A phenylalanine stands on a loop of the target, with acidic residues close by and small hydrophobic patches farther along the surface. The target is glycine cleavage system protein H from Lentisphaerota, and our binder is a 93-residue minibinder that meets it with its first helix and a later loop. Every structure and every effect on binding here comes from a computer prediction, with nothing measured.

Target sequence: MQIPKNLLYTIEHAWARKNGNTVVIGITDNLQEMLESIEEVELPHKGDELFIGDNCVSIQHPGGFYDLPAPLTGRVTRVNPAIRTSPELVQTSPYKEGWLFEMEFDDSDELEMLLDQATYIEEAEREL

Starting binder: HSRRERRRERRRILAKQAYYEYFRIMVLFRVARREIARRGRLSEEVRRELEESAEELERAVEELAEVDEPGRRSRNGVYKIVVASARAFLRDN

This is the structural model for those sequences.
Amino acid sequence: MQIPKNLLYTIEHAWARKNGNTVVIGITDNLQEMLESIEEVELPHKGDELFIGDNCVSIQHPGGFYDLPAPLTGRVTRVNPAIRTSPELVQTSPYKEGWLFEMEFDDSDELEMLLDQATYIEEAEREL
Amino acid sequence: HSRRERRRERRRILAKQAYYEYFRIMVLFRVARREIARRGRLSEEVRRELEESAEELERAVEELAEVDEPGRRSRNGVYKIVVASARAFLRDN
Repeated sequence: MQIPKNLLYTIEHAWARKNGNTVVIGITDNLQEMLESIEEVELPHKGDELFIGDNCVSIQHPGGFYDLPAPLTGRVTRVNPAIRTSPELVQTSPYKEGWLFEMEFDDSDELEMLLDQATYIEEAEREL
Repeated sequence: HSRRERRRERRRILAKQAYYEYFRIMVLFRVARREIARRGRLSEEVRRELEESAEELERAVEELAEVDEPGRRSRNGVYKIVVASARAFLRDN
């Protein structure tokens, strides 16, 4: 499995691609493999206020629901319109077409709690 | 700052504190398990760090419950489970 080098990560297997004051959020290839098949994805709505750690995405899979916590505090700016009708994109293209939502973040200090690629592999990828 | 802005700022601070302590506990579990596997027991340093993070997370969760609005997609339930898990881990090791 390839873990992109220029993304930030959470131990809950979210990735974040930073573009100035916004980030695009998705799930890692590790998580989509752990969930086996993704049946449905409940995204936040544009304009939603998120606080770091709050559940912001719910992913239905054969084992139940996986709730993804918000990686940062801020406001949702976009959601991926393709996910509702094509949730399999999260599995077939987790780092590209399978992105989930975009948000502006309020507190750049929270970025310090995100993991780089090497740290994610060491701390979060192992048998979680 | 308006009343709404001050409440949002307090919620932001508490959410960040709670997530930070939760993150530390998750990392410390892995460190602790490696120490036990390698040395047969926890170091005092890791034990102290786990105890401290569990206490701080519990405190943050209690304060979040006071400022969160009903219907928020809160992780307070998850955080309470993590506090209990950390304390059980320390009791057993």

## Position 8

Can you tell me whether changing the binder's Arg8 to Leu improves affinity? No, predicted affinity is steady. This first-helix arginine lies against the target's Glu49 and Phe51 and forms salt bridges with Glu49 and Asp106. Leucine only grazes Glu49 and Phe51, so those bridges seem dispensable here. The starting design remains the running best.

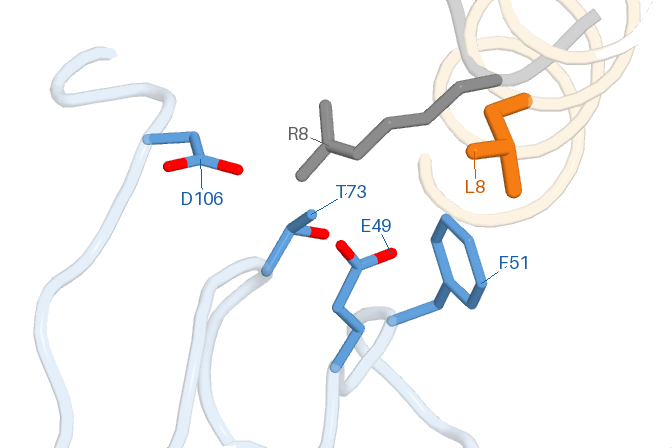
Arg8 to Leu near the target's Glu49, Phe51 and Asp106, with the old side chain gray, the new one orange and target residues blue. Throughout, dashed lines are the polar contacts of just the one model drawn; the discussion ignores those that don't recur across predictions.

## Position 72

If we change the binder's Arg72 to Ala, do we lose affinity? No, we gain a great deal in the prediction. This loop arginine rests on the target's Phe51, whereas alanine makes no lasting contact. Its binder neighbor Arg73, however, gains a salt bridge to the target's Asp48 and contacts with Leu50 and Asp54. Removing the arginine may let the loop settle more favorably. This variant becomes the running best.

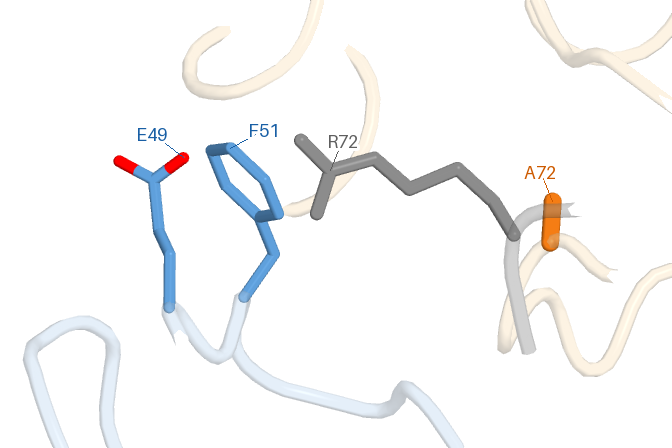
Arg72 to Ala beside the target's Glu49 and Phe51.

## Positions 11, 19 and 30

What is the binding outcome of Arg11 to Tyr, Tyr19 to Lys and Arg30 to His in the binder's helix? A large predicted reduction, with no reliable placement on the target. In the running best, Arg11 bridges to the target's Asp54, Arg30 bridges to Glu123, and Tyr19 hydrogen-bonds to Glu12 while touching Ile52, Gly53 and Met113. Any of these could matter, and this variant cannot separate them.

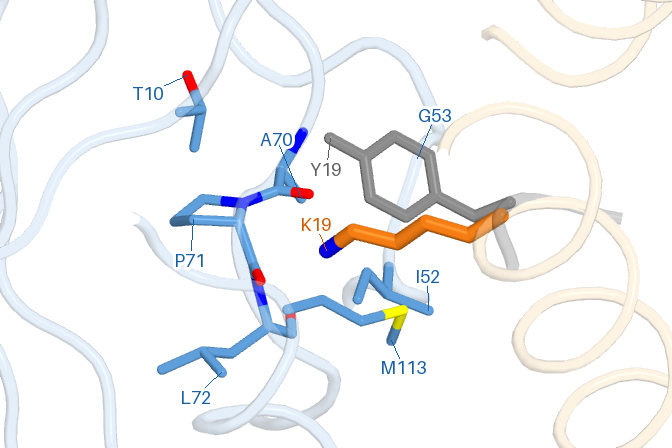
Tyr19 to Lys, laid onto the earlier design's pose, near the target's Ile52, Gly53 and Met113.

## Position 11

Suppose we drop the binder's Arg11 to Tyr, on its own, from the panel. Would we miss a better binder? No, predicted binding declines sharply, and the binder's position is again uncertain. Arginine can lay its chain against the target's Phe51 while pairing its charge with Asp54, a double role that a neutral ring probably cannot fill. This change alone is enough for a loss like the previous one.

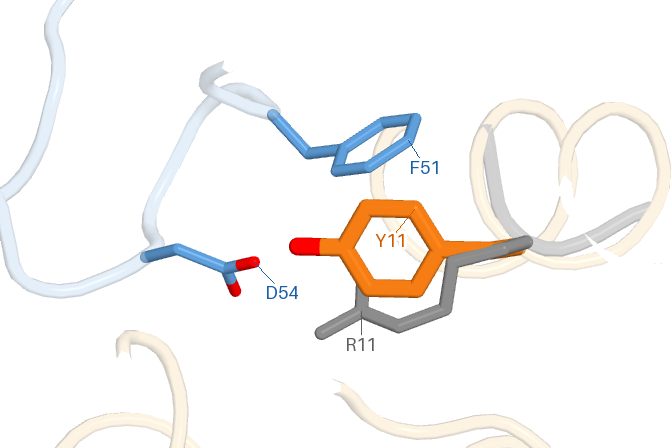
Arg11 to Tyr, laid onto the earlier design's pose, beside the target's Phe51 and Asp54.

## Position 15

Would you say that the binder's Ala15 to Asp improves affinity? No, predicted affinity drops steeply, and no convincing complex emerges. This helix alanine just brushes the target's Phe51 and Ile52. A carboxylate beside those hydrophobic groups would probably shed water with nothing to compensate. Even a lightly touching position can be demanding.

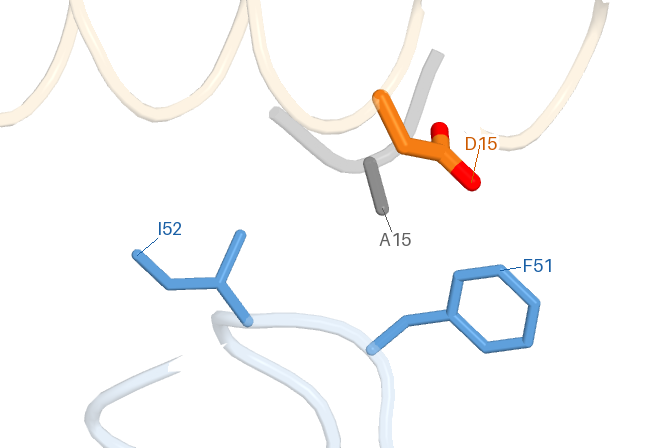
Ala15 to Asp beside the target's Phe51 and Ile52.

## Positions 15, 16 and 19

Do we lose affinity with the binder changes Ala15 to Glu, Lys16 to Gln and Tyr19 to Lys? Yes, predicted affinity falls a long way, with no dependable arrangement to inspect. Position 15 again receives an acid, Lys16 gives up the charge that pairs with the target's Asp107, and the ring at 19 disappears. Each is a plausible cause.

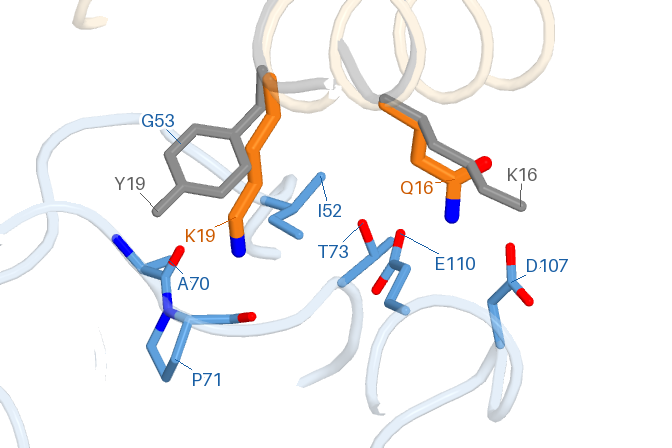
Tyr19 to Lys and Lys16 to Gln, laid onto the earlier design's pose, near the target's Ile52, Asp107 and Glu110.

## Positions 12, 16 and 26

What happens to binding with Arg12 to Trp, Lys16 to Thr and Met26 to Tyr along the binder's helix? A large reduction is predicted. Tryptophan keeps contact with the target's Phe51 and Thr73 and adds hydrogen bonds to Thr73 and Glu110. Tyr26 stays on the target's Ile11 and reaches the backbone of Glu123. But positions 12 and 16 both lose their salt bridges to the target's Asp107, and the new hydrogen bonds may be a poor exchange on so acidic a surface.

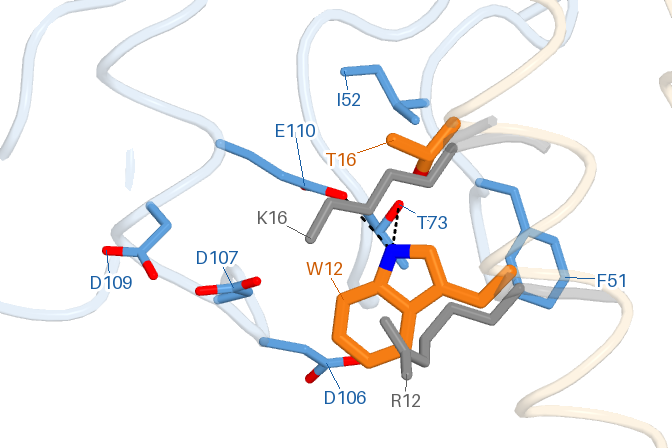
Arg12 to Trp and Lys16 to Thr near the target's Phe51, Thr73, Asp107 and Glu110.

## Positions 11, 12 and 15

If we leave out the binder variant with Arg11 to Lys, Arg12 to Lys and Ala15 to Ser, do we miss a better binder? Yes, keep it, for it is predicted to bind better. Both lysines stay against the target's Phe51. Lys11 keeps the bridge to Asp54, while Lys12 pairs with Asp106 instead of Asp107. Serine remains small and uncharged, and the binder's Lys16 gains a bridge to the target's Asp109. No single change can claim the credit, and all three enter the running best.

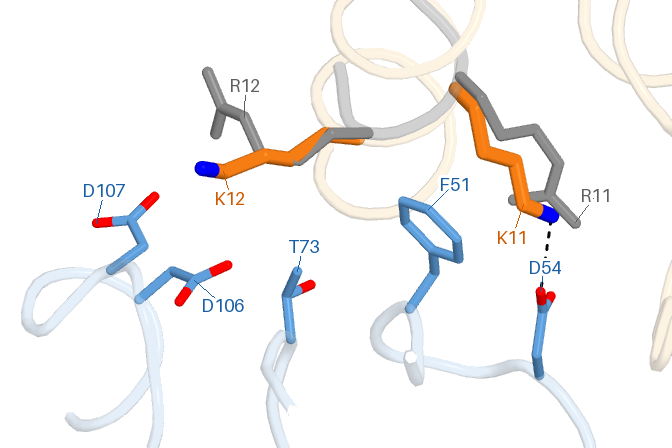
Arg12 to Lys and Arg11 to Lys near the target's Phe51, Asp54, Asp106 and Asp107.

## Positions 11, 19 and 34

Can you tell me whether Lys11 to Met, Tyr19 to Arg and Arg34 to Ala improve this binder's affinity? No, predicted affinity drops heavily, and the docking becomes unreliable. Arg34 has no stable contact to lose, so suspicion falls on the others. Methionine cannot pair with the target's Asp54, and arginine may fit Ile52 and Gly53 less well than a ring does.

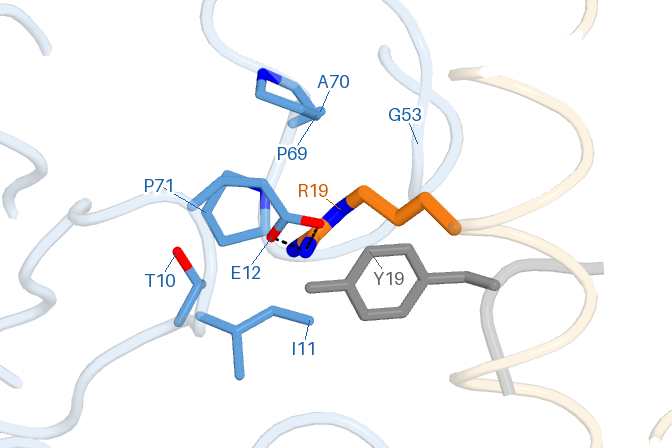
Tyr19 to Arg near the target's Glu12, Gly53 and Pro69.

## Positions 8, 23 and 30

If we make Arg8 to Ile, Phe23 to Pro and Arg30 to Met in the binder, do we lose affinity? Yes, it falls sharply in the prediction, which finds no trustworthy placement. Phe23 covers the target's Ile11 and Leu115, and proline is liable to kink the helix there. The other changes remove the charges that pair with the target's Glu49 and Glu123.

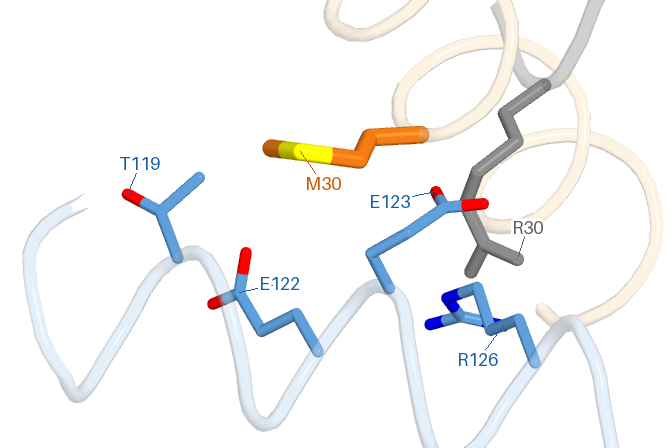
Arg30 to Met near the target's Glu122, Glu123 and Arg126.

## Positions 23, 34 and 73

What is the outcome of the binder changes Phe23 to Ile, Arg34 to His and Arg73 to Tyr? A large reduction in predicted binding. Isoleucine still reaches the target's Ile11 but misses Leu115, and position 34 stays uninvolved. In the loop, tyrosine preserves the backbone hydrogen bond to the target's Asn55 but loses the Asp48 salt bridge and the contact with Asp54. Helix and loop may both contribute to the loss.

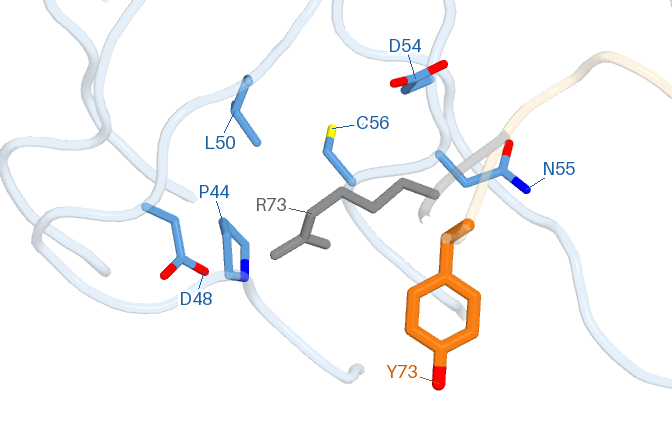
Arg73 to Tyr near the target's Asp48, Asp54 and Asn55.

## Positions 8, 73 and 75

Would skipping the binder's Arg8 to Tyr, Arg73 to Tyr and Arg75 to Val cost us a better design? No, predicted binding declines greatly. The tyrosines hydrogen-bond to the target's Asp106 and Asp48, but the salt bridges to Glu49 and Asp48 are gone. Arg75 lies across the target's Gly53, Asp54, Asn55 and Pro69, whereas valine scarcely reaches Asp54. The binder's loop appears to need charge and length.

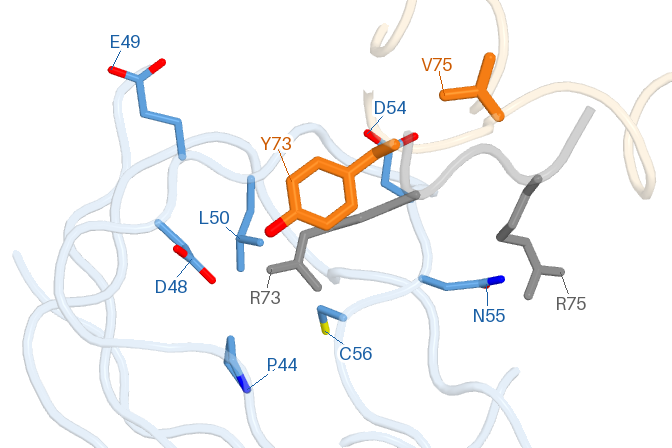
Arg73 to Tyr and Arg75 to Val near the target's Asp48, Leu50, Asp54 and Asn55.

## Position 73

Does the binder's Arg73 to Phe improve affinity? No, predicted affinity drops. Phenylalanine only skims the target's Asp54 and Asn55, losing both the Asp48 bridge and the backbone hydrogen bond to Asn55. With this change isolated, we can more safely infer that the acidic patch prefers arginine to a ring, in line with the tyrosine variants.

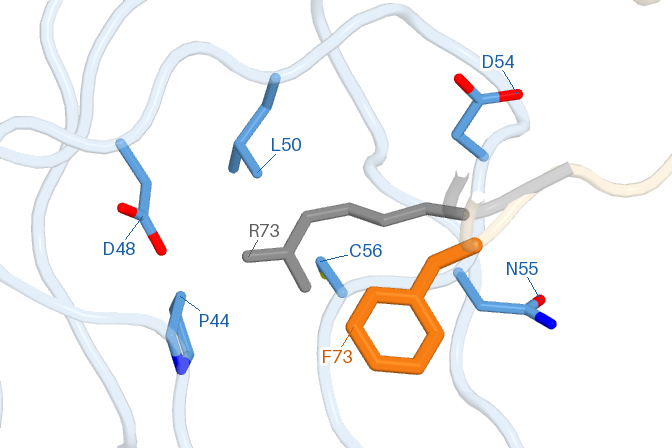
Arg73 to Phe near the target's Asp48, Asp54 and Asn55.

## Positions 11, 34 and 75

Do we lose affinity if the binder takes Lys11 to Gln, Arg34 to Phe and Arg75 to Lys? Yes, the predicted fall is large. Glutamine stays on the target's Phe51 without the Asp54 bridge, and Phe34 finds no regular partner. Lys75 keeps its charge but loses the target's Asn55 and the hydrogen bond to the Gly53 backbone. Arginine's broad tip may matter there, though position 11 could equally explain the result.

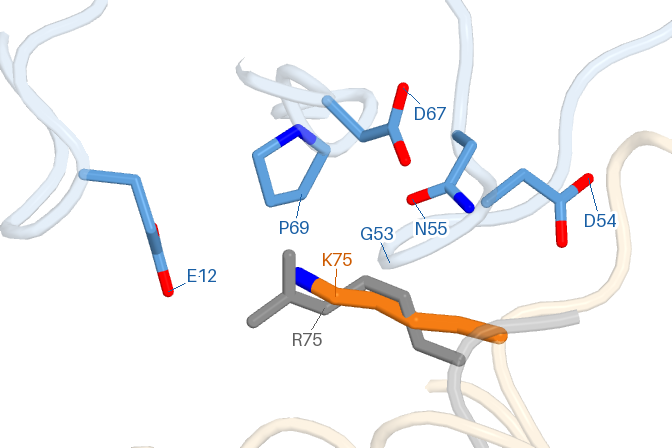
Arg75 to Lys near the target's Gly53, Asp54, Asn55 and Pro69.

## Positions 15, 19 and 23

How does binding respond to Ser15 to Glu, Tyr19 to Arg and Phe23 to Lys in the binder? With a large predicted reduction and no credible complex. All three put charges beside hydrophobic target residues, from Phe51 and Ile52 to Ile11 and Leu115. This stretch of helix probably needs to stay uncharged.

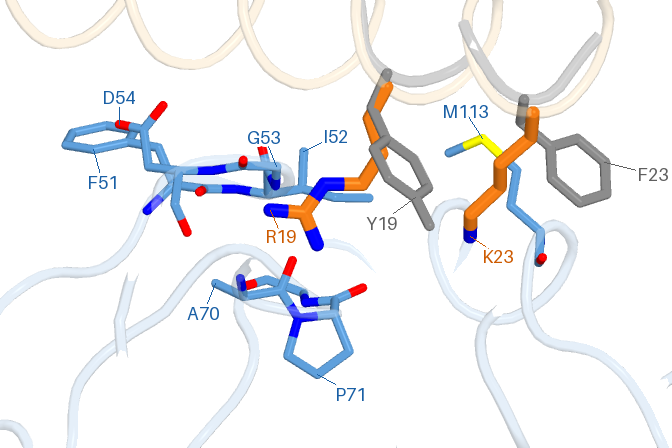
Tyr19 to Arg and Phe23 to Lys, laid onto the earlier design's pose, near the target's Ile52, Gly53 and Met113.

## Positions 23, 26 and 72

Say we drop the binder's Phe23 to Met, Met26 to His and Ala72 to Gln from the panel. Would we miss a better binder? Yes, keep it, since predicted binding improves. Met23 holds the target's Leu115, His26 holds Ile11, and Gln72 lightly meets Phe51, Asp54 and Asn55. The binder's Arg30 gains a salt bridge to the target's Glu122, while Arg73 loses its bridge to Asp48. These mixed shifts do not clearly explain the gain. All three changes are carried forward.

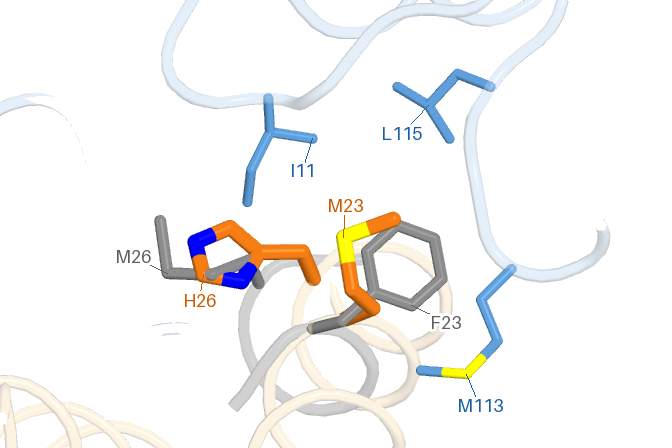
Phe23 to Met and Met26 to His near the target's Ile11, Met113 and Leu115.

## What the target asks of a binder

That last variant is the best overall, with a confidently modelled interface and much better predicted binding than the start.

Final binder: HSRRERRRERKKILSKQAYYEYMRIHVLFRVARREIARRGRLSEEVRRELEESAEELERAVEELAEVDEPGQRSRNGVYKIVVASARAFLRDN

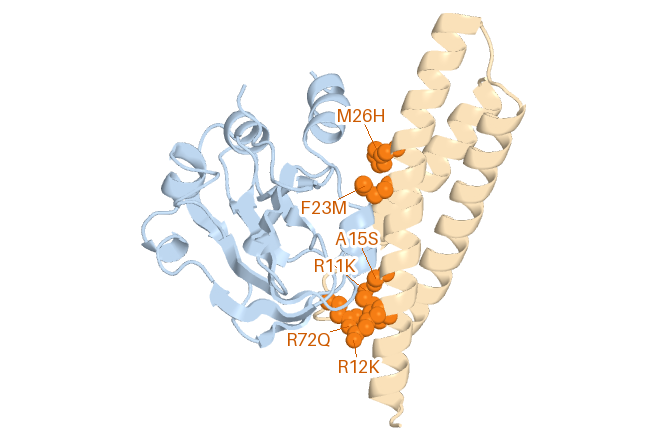
The whole final complex, with the target pale blue, the binder pale orange and side chains that differ from the start as orange spheres.

The predictions favor long, positive side chains at binder positions 11, 12 and 16, facing the target's Asp54, Asp106, Asp107 and Asp109, with the first two also lying against Phe51. Arg30 pairs with the target's Glu122 and Glu123, while Arg8 looks more negotiable.

Mid-helix, they favor a small, neutral residue at 15 and tyrosine at 19, hydrogen-bonded to the target's Glu12. Side chains at 23 and 26, here methionine and histidine, should cover the target's Leu115 and Ile11. The evidence for 19, 23 and 26 comes only from combined changes.

In the binder's loop, they favor alanine or glutamine at 72 and arginines at 73 and 75, which end up paired with the target's Asp67 and Glu12. The clearest things to avoid, each predicted to be worse in a direct comparison, are tyrosine at 11, aspartate at 15, arginine at 72 and phenylalanine at 73.